Student: What surface of the target does this antibody Fv cover?

Tutor: It covers a helical face of an HPt domain-containing protein from Oceanococcus atlanticus. Every structure and binding effect we discuss is computed, not measured.

Student: The target sequence is MAQFGEALPNKLAEIRKLHCAQANPADEALQAYYTAVHRLAGSAGSYGFRPVSEAARVLDRYLSDVIAGEKTYTPAQAEALLQDLAQSIDTRNTSPEG

The starting antibody is VH: QVQLQQPGTDLVKPGASVKLSCKASGYNFIYYELHWVKQRPGQGLEWIGNILPLLDDINQNEKFKNKATLTVDKSSSTAYMHLSSLTSEDSAVYYCAIWLIIGYYWGQGTTLTVSS VL: DIVMTQSQKFMSTSVGDRVSVTCKASQNVFFNLAWYQQKPGQSPKALIYSASNRISGVPDRFTGSGSGTDFTLTISDVQSEDLTEYFCEQDVGGSTTFGGGTKLEIK

Predicted complex (target, then binder):
């Protein structure tokens, strides 16, 4: 739990490297971005970091919709959701209640 | 075309170890979670764990923590699962799979028989 | 652990009928639910992803619905080839769990 919270900045840094800054990212790049966000959304939820999990889930849903062809990728929208995730990590008074 | 190739069968003795393989082709191996799933005869599916080769990151079912070890060889696009201290309870079909948003691909499975 | 429960192990139906297979999650899995078909001796075949989206090539008679904890696979106009086993699967990230399966049998 505490170890998971300490790892969150590094997990965010890996996701930032995967963020697609271009309007028409390659399918494999989108998949890698989605997968990293998806894994964080699930693990944050399991460890009780609910605000982090919720913010990650919003980006997760957006990216999955893009991959499924239900939405068009815009880097600005993905970046806004990524910033919400980053803020949830930066304000992490959200360690599991103990 | 996405393909996951697994050997069809393996026969081993109780107490031994085995290393099962899953060779991937038709996609970029490092960007996708590769899952391992167990199915005993006449029973349901049991998730063992996954590995994301890009990050060398593993999620694993706690039930299999001391039974299964997941690795990859990125240069050959091959995933491995090492099963230790085999008992008759380990006799099963073992699948590898990848799950995309719009596509799901499974290997044909390796039938492992643990018998004296 | 997120437990996926398919309360009906066996269901009897007839060709041409409409049948619904249910799956209940012990915790919220959002829309992260897939449905699989498995015939004896074969690998599972995915039918539905994200609770309601049909995999390409899957007949229109297969419909997924639900979200959160309660999910349904509906087969309208059941065909003889549909009389096999169905599993749900959750994948919220970090872990995956399968339902125990439901076998459709001829009435």
């Amino acid at each position: 739990m505490a170890q998971f919270g300490e790892a969150l900045p590094n997990k965010l840094a890996e996701i930032r490297k995967l963020h697609c800054a271009q309007a028409n990212p390659a399918d494999e790049a989108l998949q890698a971005y989605y997968t990293a966000v998806h894994r964080l959304a699930g693990s944050a939820g399991s460890y009780g970091f609910r605000p982090v999990s919720e913010a990650a889930r919003v980006l997760d849903r957006y990216l999955s919709d893009v991959i499924a062809g239900e939405k068009t990728y815009t880097p600005a929208q993905a970046e806004a959701l990524l910033q919400d995730l980053a803020q949830s990590i930066d304000t992490r008074n959200t360690s599991p209640e103990g | 075309q996405v393909q996951l190739q697994q050997p069809g069968t393996d026969l081993v003795k109780p107490g031994a170890s085995v290393k099962l393989s899953c060779k991937a082709s038709g996609y970029n191996f490092i960007y996708y979670e590769l899952h391992w799933v167990k199915q005993r005869p006449g029973q349901g599916l049991e998730w063992i764990g996954n590995i994301l080769p890009l990050l060398d990151d593993i999620n694993q079912n706690e039930k299999f923590k001391n039974k299964a070890t997941l690795t990859v060889d990125k240069s050959s696009s091959t995933a491995y699962m090492h099963l230790s201290s085999l008992t008759s309870e380990d006799s099963a079909v073992y699948y590898c799979a990848i799950w995309l948003i719009i596509g799901y691909y499974w290997g044909q499975g390796t039938t492992l028989t643990v018998s004296s | 652990d997120i437990v996926m429960t398919q309360s009906q192990k066996f269901m009897s139906t007839s060709v041409g009928d409409r049948v619904s297979v249910t799956c209940k999650a012990s915790q919220n899995v959002f829309f992260n639910l897939a449905w699989y078909q498995q015939k004896p001796g074969q690998s599972p075949k995915a039918l539905i992803y994200s609770a309601s989206n049909r995999i390409s090539g899957v007949p229109d008679r297969f419909t997924g619905s639900g979200s959160g904890t309660d999910f349904t696979l509906t087969i309208s106009d059941v065909q003889s080839e549909d009389l096999t086993e169905y599993f749900c699967e959750q994948d919220v990230g970090g872990s995956t769990t399968f339902g125990g399966g439901t076998k459709l049998e001829i009435k």

How are residues named?

Tutor: Heavy and light chain residues carry H: and L:, and target residues have no prefix. Numbering is sequential along each chain, not an antibody scheme. Each design is built on, and compared with, the current lead, initially the starting antibody.

Student: Do H:I58A, L:F31S, L:N32L and L:D91A reduce predicted binding?

Tutor: Yes, greatly. In the lead, L:F31 rests against R61 and L:D91 makes a backbone hydrogen bond with H38, while H:I58 and L:N32 only graze the target. No reliable pose emerges, so the cause stays open.

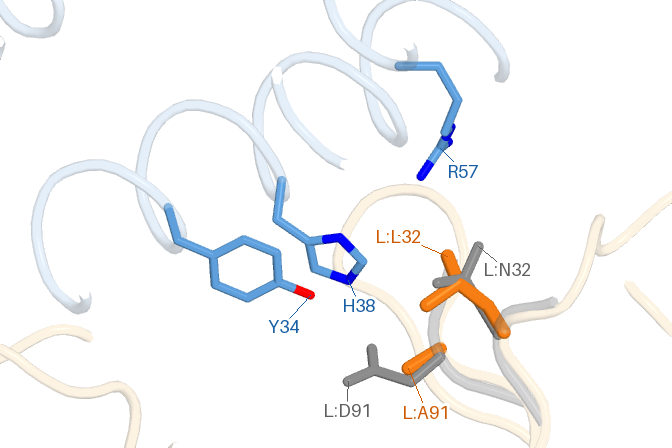
L:N32L and L:D91A on the lead's pose near Y34, H38 and R57, with old side chains gray, new ones orange and target residues blue. These views use one predicted model apiece and draw its polar contacts as dashes; the text counts only contacts that most of the models share.

Student: Predict the direction in which H:E33Y with H:N59R shifts affinity.

Tutor: Downward; affinity likely drops sharply. H:E33, in CDR-H1, forms a salt bridge with R39 and touches T35. The antibody now docks differently, with H:Y33 against E54 and H:R59 near the like-charged R57. Losing an acid and adding a base probably suits these arginines poorly.

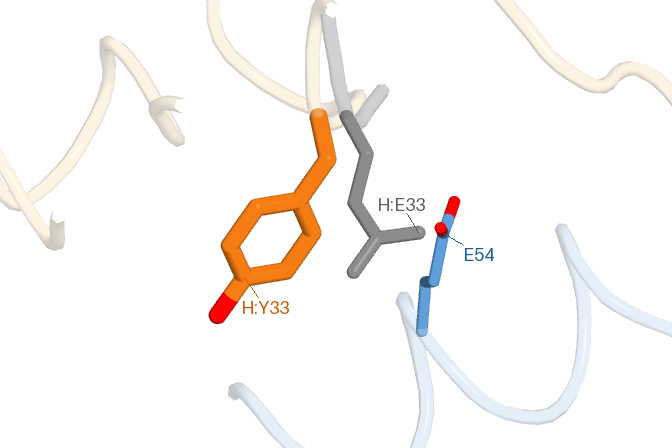
H:E33Y near E54, with the old binder overlaid on the new pose.

Student: Do H:Y31L, H:D57E, L:F30Y and L:G94S weaken binding?

Tutor: Yes, severely, by prediction. H:Y31 lies against E28 and A32, H:D57 pairs with R39, L:F30 leans on R57, and L:G94 brushes R39. The substitutions look mild, yet together they leave no dependable pose.

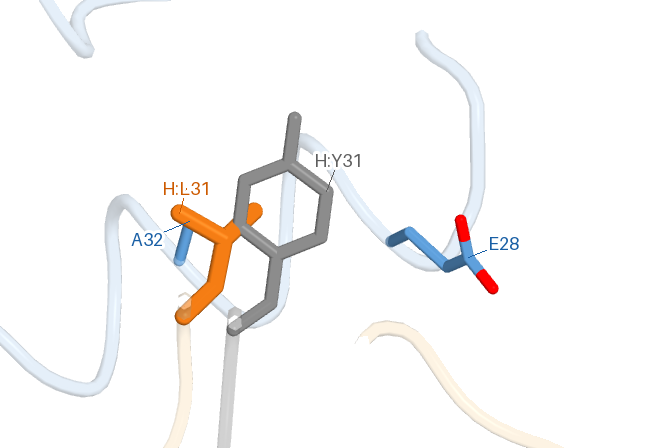
H:Y31L on the lead's pose, beside E28 and A32.

Student: Do H:L52H and H:L54I reduce binding?

Tutor: Yes, the predicted loss is large. In CDR-H2, H:L52 covers T35 and R39, and H:L54 meets L18. Histidine's polarity or isoleucine's different branching may spoil that fit, but the placement is too uncertain to tell.

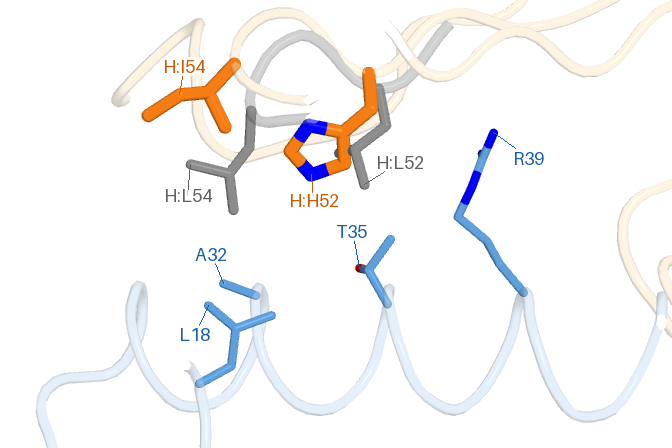
H:L52H and H:L54I on the lead's pose, with L18, A32, T35 and R39.

Student: Which way do H:Y32K and H:I58Q shift affinity?

Tutor: Downward; it likely falls a long way. H:Y32 sits against Q31, whereas H:I58 hardly reaches R39. Lysine lacks the ring's broad surface, which may matter, though no trustworthy pose confirms it.

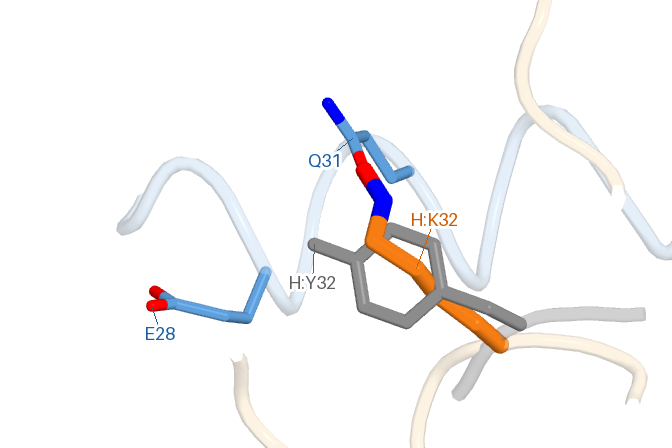
H:Y32K near E28 and Q31.

Student: Do H:N28K, H:Y31K, H:D57Y and L:G94Y weaken binding?

Tutor: Yes, heavily, in the model. H:N28 hydrogen-bonds to E28, so nearby lysines might seem attractive. But the H:Y31 ring and H:D57's charge pairing with R39 also go, and the complex cannot be placed with confidence.

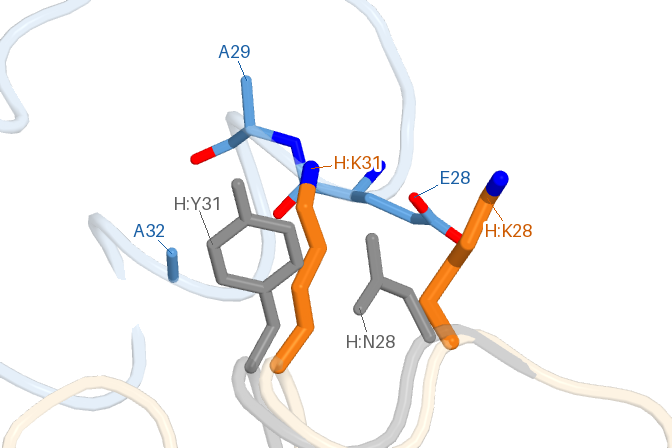
H:Y31K and H:N28K on the lead's pose, near E28, A29 and A32.

Student: Does L:F31D reduce binding?

Tutor: No, it increases predicted binding, and this design becomes the current lead. In CDR-L1, the phenylalanine lay against R61, while the aspartate makes no lasting contact. Negative charge near that arginine plausibly helps, but the contacts do not explain the gain.

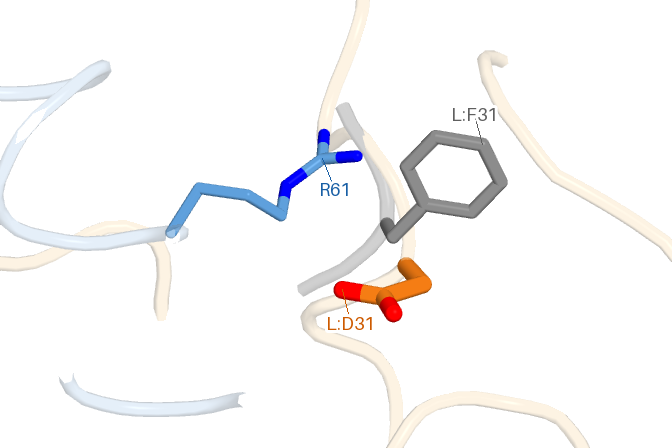
L:F31D beside R61.

Student: Predict the direction for H:Y31D, H:E33D, H:I102F and L:D91H.

Tutor: Downward; affinity likely drops steeply. These remove the ring over A32, shorten the acid reaching R39, and replace a partner of H38; H:I102 has no stable contact in this lead. Without a credible pose, I cannot separate their effects.

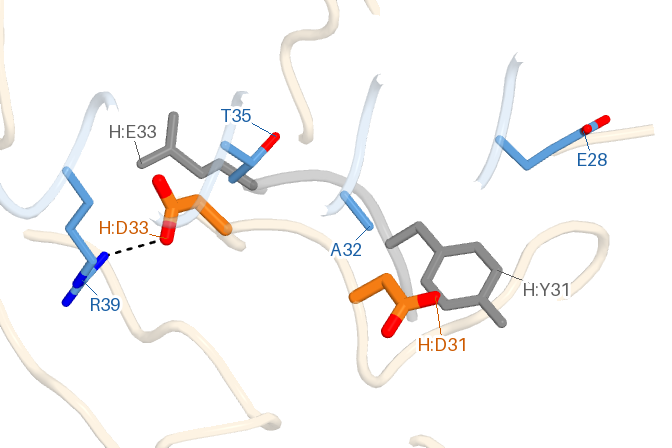
H:Y31D and H:E33D with E28, A32, T35 and R39.

Student: Does L:G93K weaken binding?

Tutor: Yes, the model has it far weaker. L:G93, in CDR-L3, makes a backbone hydrogen bond with H38, and the mutant finds no convincing pose. A long side chain may not fit there, or the loop may need glycine's flexibility.

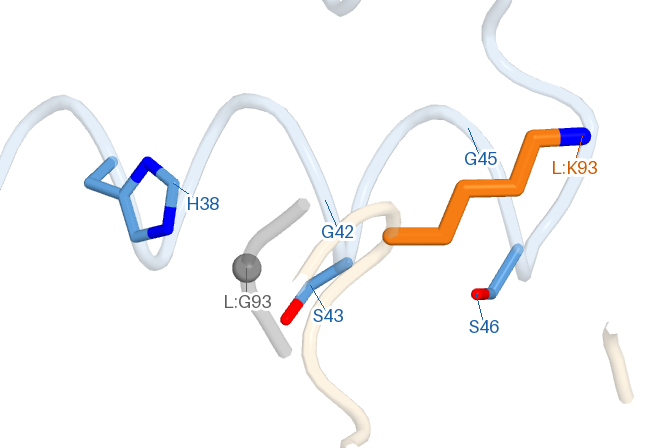
L:G93K on the lead's pose, near H38, G42, S43, G45 and S46.

Student: Does L:T96F reduce binding?

Tutor: Yes, predicted binding falls. Neither residue steadily touches the target. L:D91 gains a hydrogen bond to H38, but heavy chain contacts with A32, L18 and E14 disappear, suggesting an indirect effect.

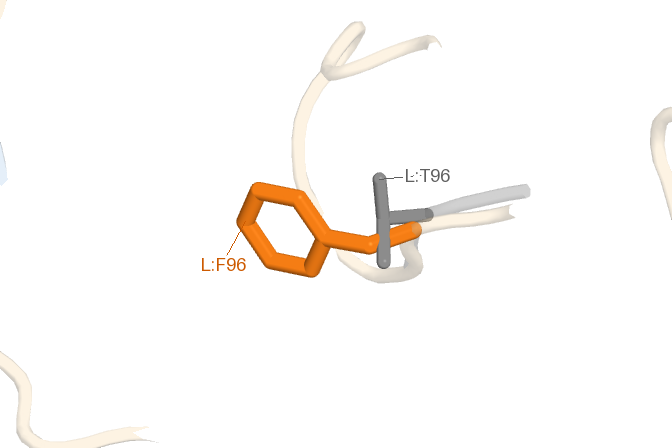
L:T96F, with no target residue close enough to draw.

Student: Which way do H:N28T and H:I102M shift affinity?

Tutor: Upward; affinity likely rises, and both enter the current lead. H:T28 keeps a hydrogen bond to E28 and adds one involving backbone, while H:M102, like the isoleucine, makes no steady contact. H:W99 settles onto Y34 and T35, although H:N50 and H:L52 lose R39 and H:D57 approaches the like-charged E14. Neither mutation can take sole credit.

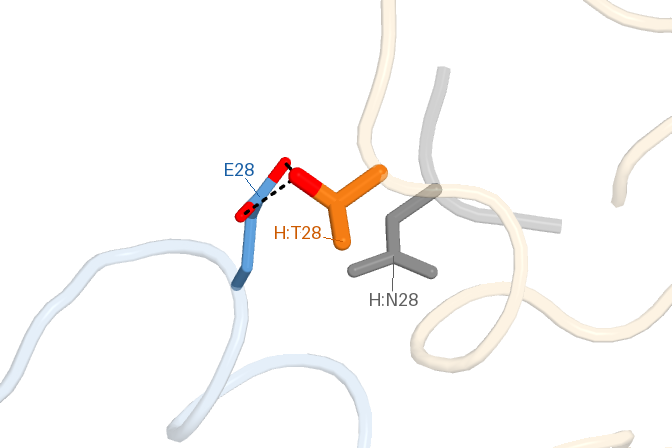
H:N28T beside E28.

Student: Do H:L54F, H:L55I, H:D57L and L:G93D weaken binding?

Tutor: Yes, modelled binding is much weaker. H:F54 still meets L18, H:I55 adds K17 to its E14 contact, and H:L57 removes the repulsion with E14. But L:D93 hydrogen-bonds to Y47 in place of glycine's backbone bonds with H38 and R39. The pose shifts and H:W99 leaves Y34 and T35, perhaps outweighing those local gains.

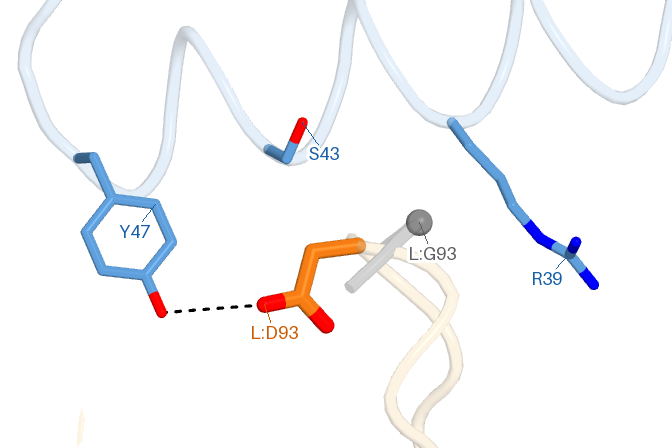
L:G93D near R39, S43 and Y47, with the old binder overlaid on the new pose.

Student: Do H:E33S, H:L54Q, H:L55D and L:F30L reduce binding?

Tutor: Yes, the expected loss is large, with no reliable pose. Serine cannot keep the R39 salt bridge, glutamine is a polar partner for L18, aspartate could repel E14, and leucine removes the ring against R57. Any might contribute.

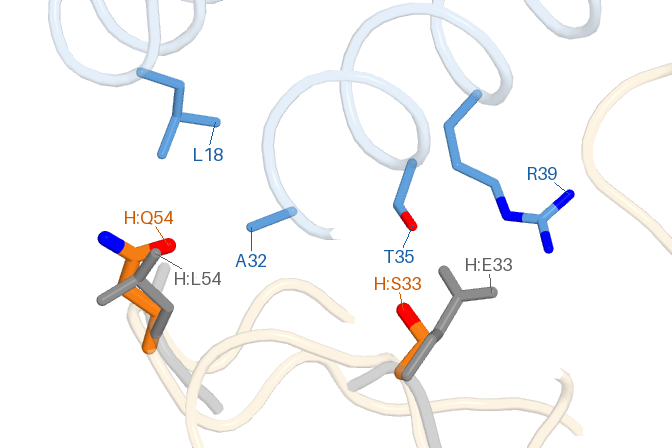
H:E33S and H:L54Q on the lead's pose, with L18, A32, T35 and R39.

Student: Predict the direction for H:L100T, H:I101R, L:N32D and L:T96F.

Tutor: Upward; affinity likely rises, and all four join the current lead. In CDR-H3, H:I101 touched only S64, whereas arginine stretches along Y34, S64 and I67 and hydrogen-bonds to S64. L:D32 turns a glancing contact into a salt bridge with R57. H:T100 still just skims Q31, and L:F96 stays off the target. Elsewhere, H:N50 regains R39 and H:Y32 bonds to E28.

Student: But L:T96F lowered predicted binding alone.

Tutor: It may be a passenger, or behave differently here. The arginine and aspartate are plausible contributors, though neither is isolated.

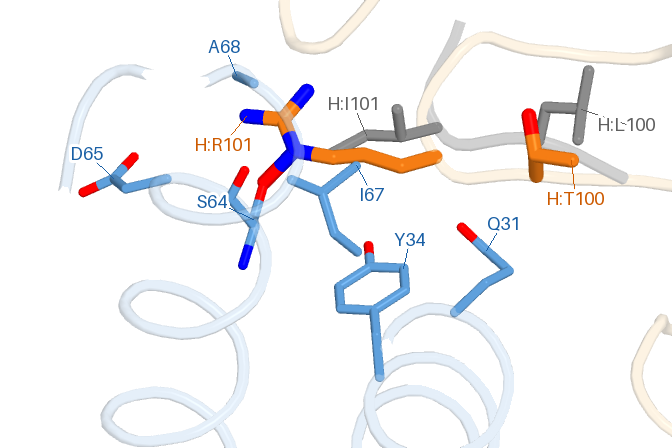
H:I101R and H:L100T with Q31, Y34, S64, D65, I67 and A68.

Student: Does L:G93L weaken binding?

Tutor: Yes, it is predicted to. Glycine lies lightly against H38, R39 and G42. Leucine makes a backbone hydrogen bond with S46, and L:D32 gains a salt bridge to R61, but L:V92 loses its backbone bond with H38. As with lysine and aspartate, a side chain here seems to disturb the loop's fit.

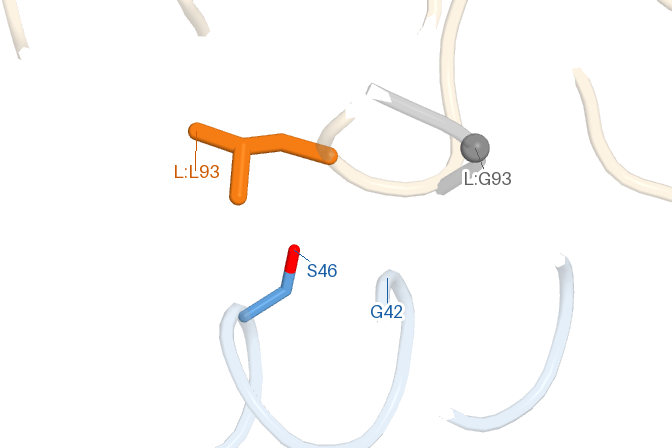
L:G93L near G42 and S46, with the old binder overlaid on the new pose.

Student: Do H:L55H and L:G94E reduce binding?

Tutor: Yes, substantially, in the prediction. Where glycine grazed G42 and S43, L:E94 presses on R39 and S43 and forms a salt bridge with K11. However, H:H55 loosens leucine's contact with E14, and the H:N50 bond to R39, H:Y32 bond to E28 and H:L52 contact with T35 vanish. A new salt bridge apparently cannot offset that disruption.

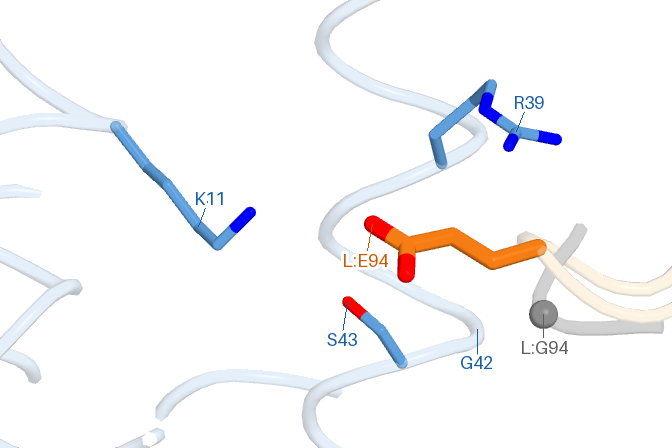
L:G94E with K11, R39, G42 and S43.

Student: Which design is best overall?

Tutor: The one carrying H:N28T, H:L100T, H:I101R, H:I102M, L:F31D, L:N32D and L:T96F. Its interface is confidently modelled, and its predicted binding is far better than the start's.

Its sequence is VH: QVQLQQPGTDLVKPGASVKLSCKASGYTFIYYELHWVKQRPGQGLEWIGNILPLLDDINQNEKFKNKATLTVDKSSSTAYMHLSSLTSEDSAVYYCAIWTRMGYYWGQGTTLTVSS VL: DIVMTQSQKFMSTSVGDRVSVTCKASQNVFDDLAWYQQKPGQSPKALIYSASNRISGVPDRFTGSGSGTDFTLTISDVQSEDLTEYFCEQDVGGSFTFGGGTKLEIK

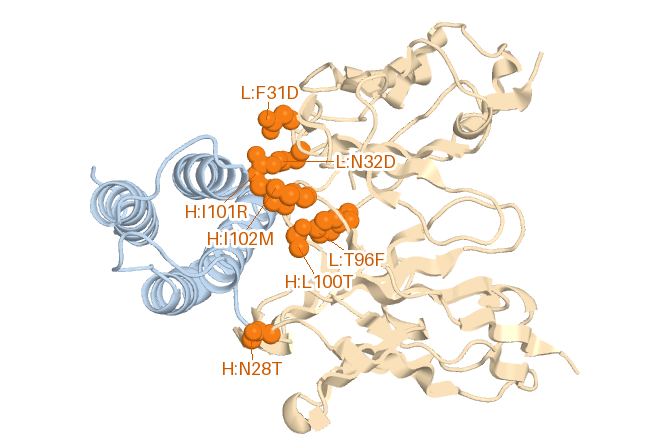
The final complex, target pale blue and binder pale orange, with side chains changed from the start as orange spheres.

Student: So what does this target want from a binder?

Tutor: The predictions favor acids facing its arginines: H:E33 and H:D57 at R39, L:D32 at R57, and L:D31, which pairs with R61 in this final structure. They favor a small hydrogen-bonding residue at H:28 for E28, aromatics at H:31, H:32, H:99 and L:30, and leucines at H:52, H:54 and H:55 across T35, L18 and E14. A long side chain with a polar tip, like H:R101, suits Y34, S64 and I67.

Because most mutations come in groups, many of these preferences are tentative. The clearest is glycine at L:93, beside the backbone bonds from L:D91 and L:V92 to H38. Avoid adding a side chain there, stripping acids from around R39, or trading established packing for one new charge pair.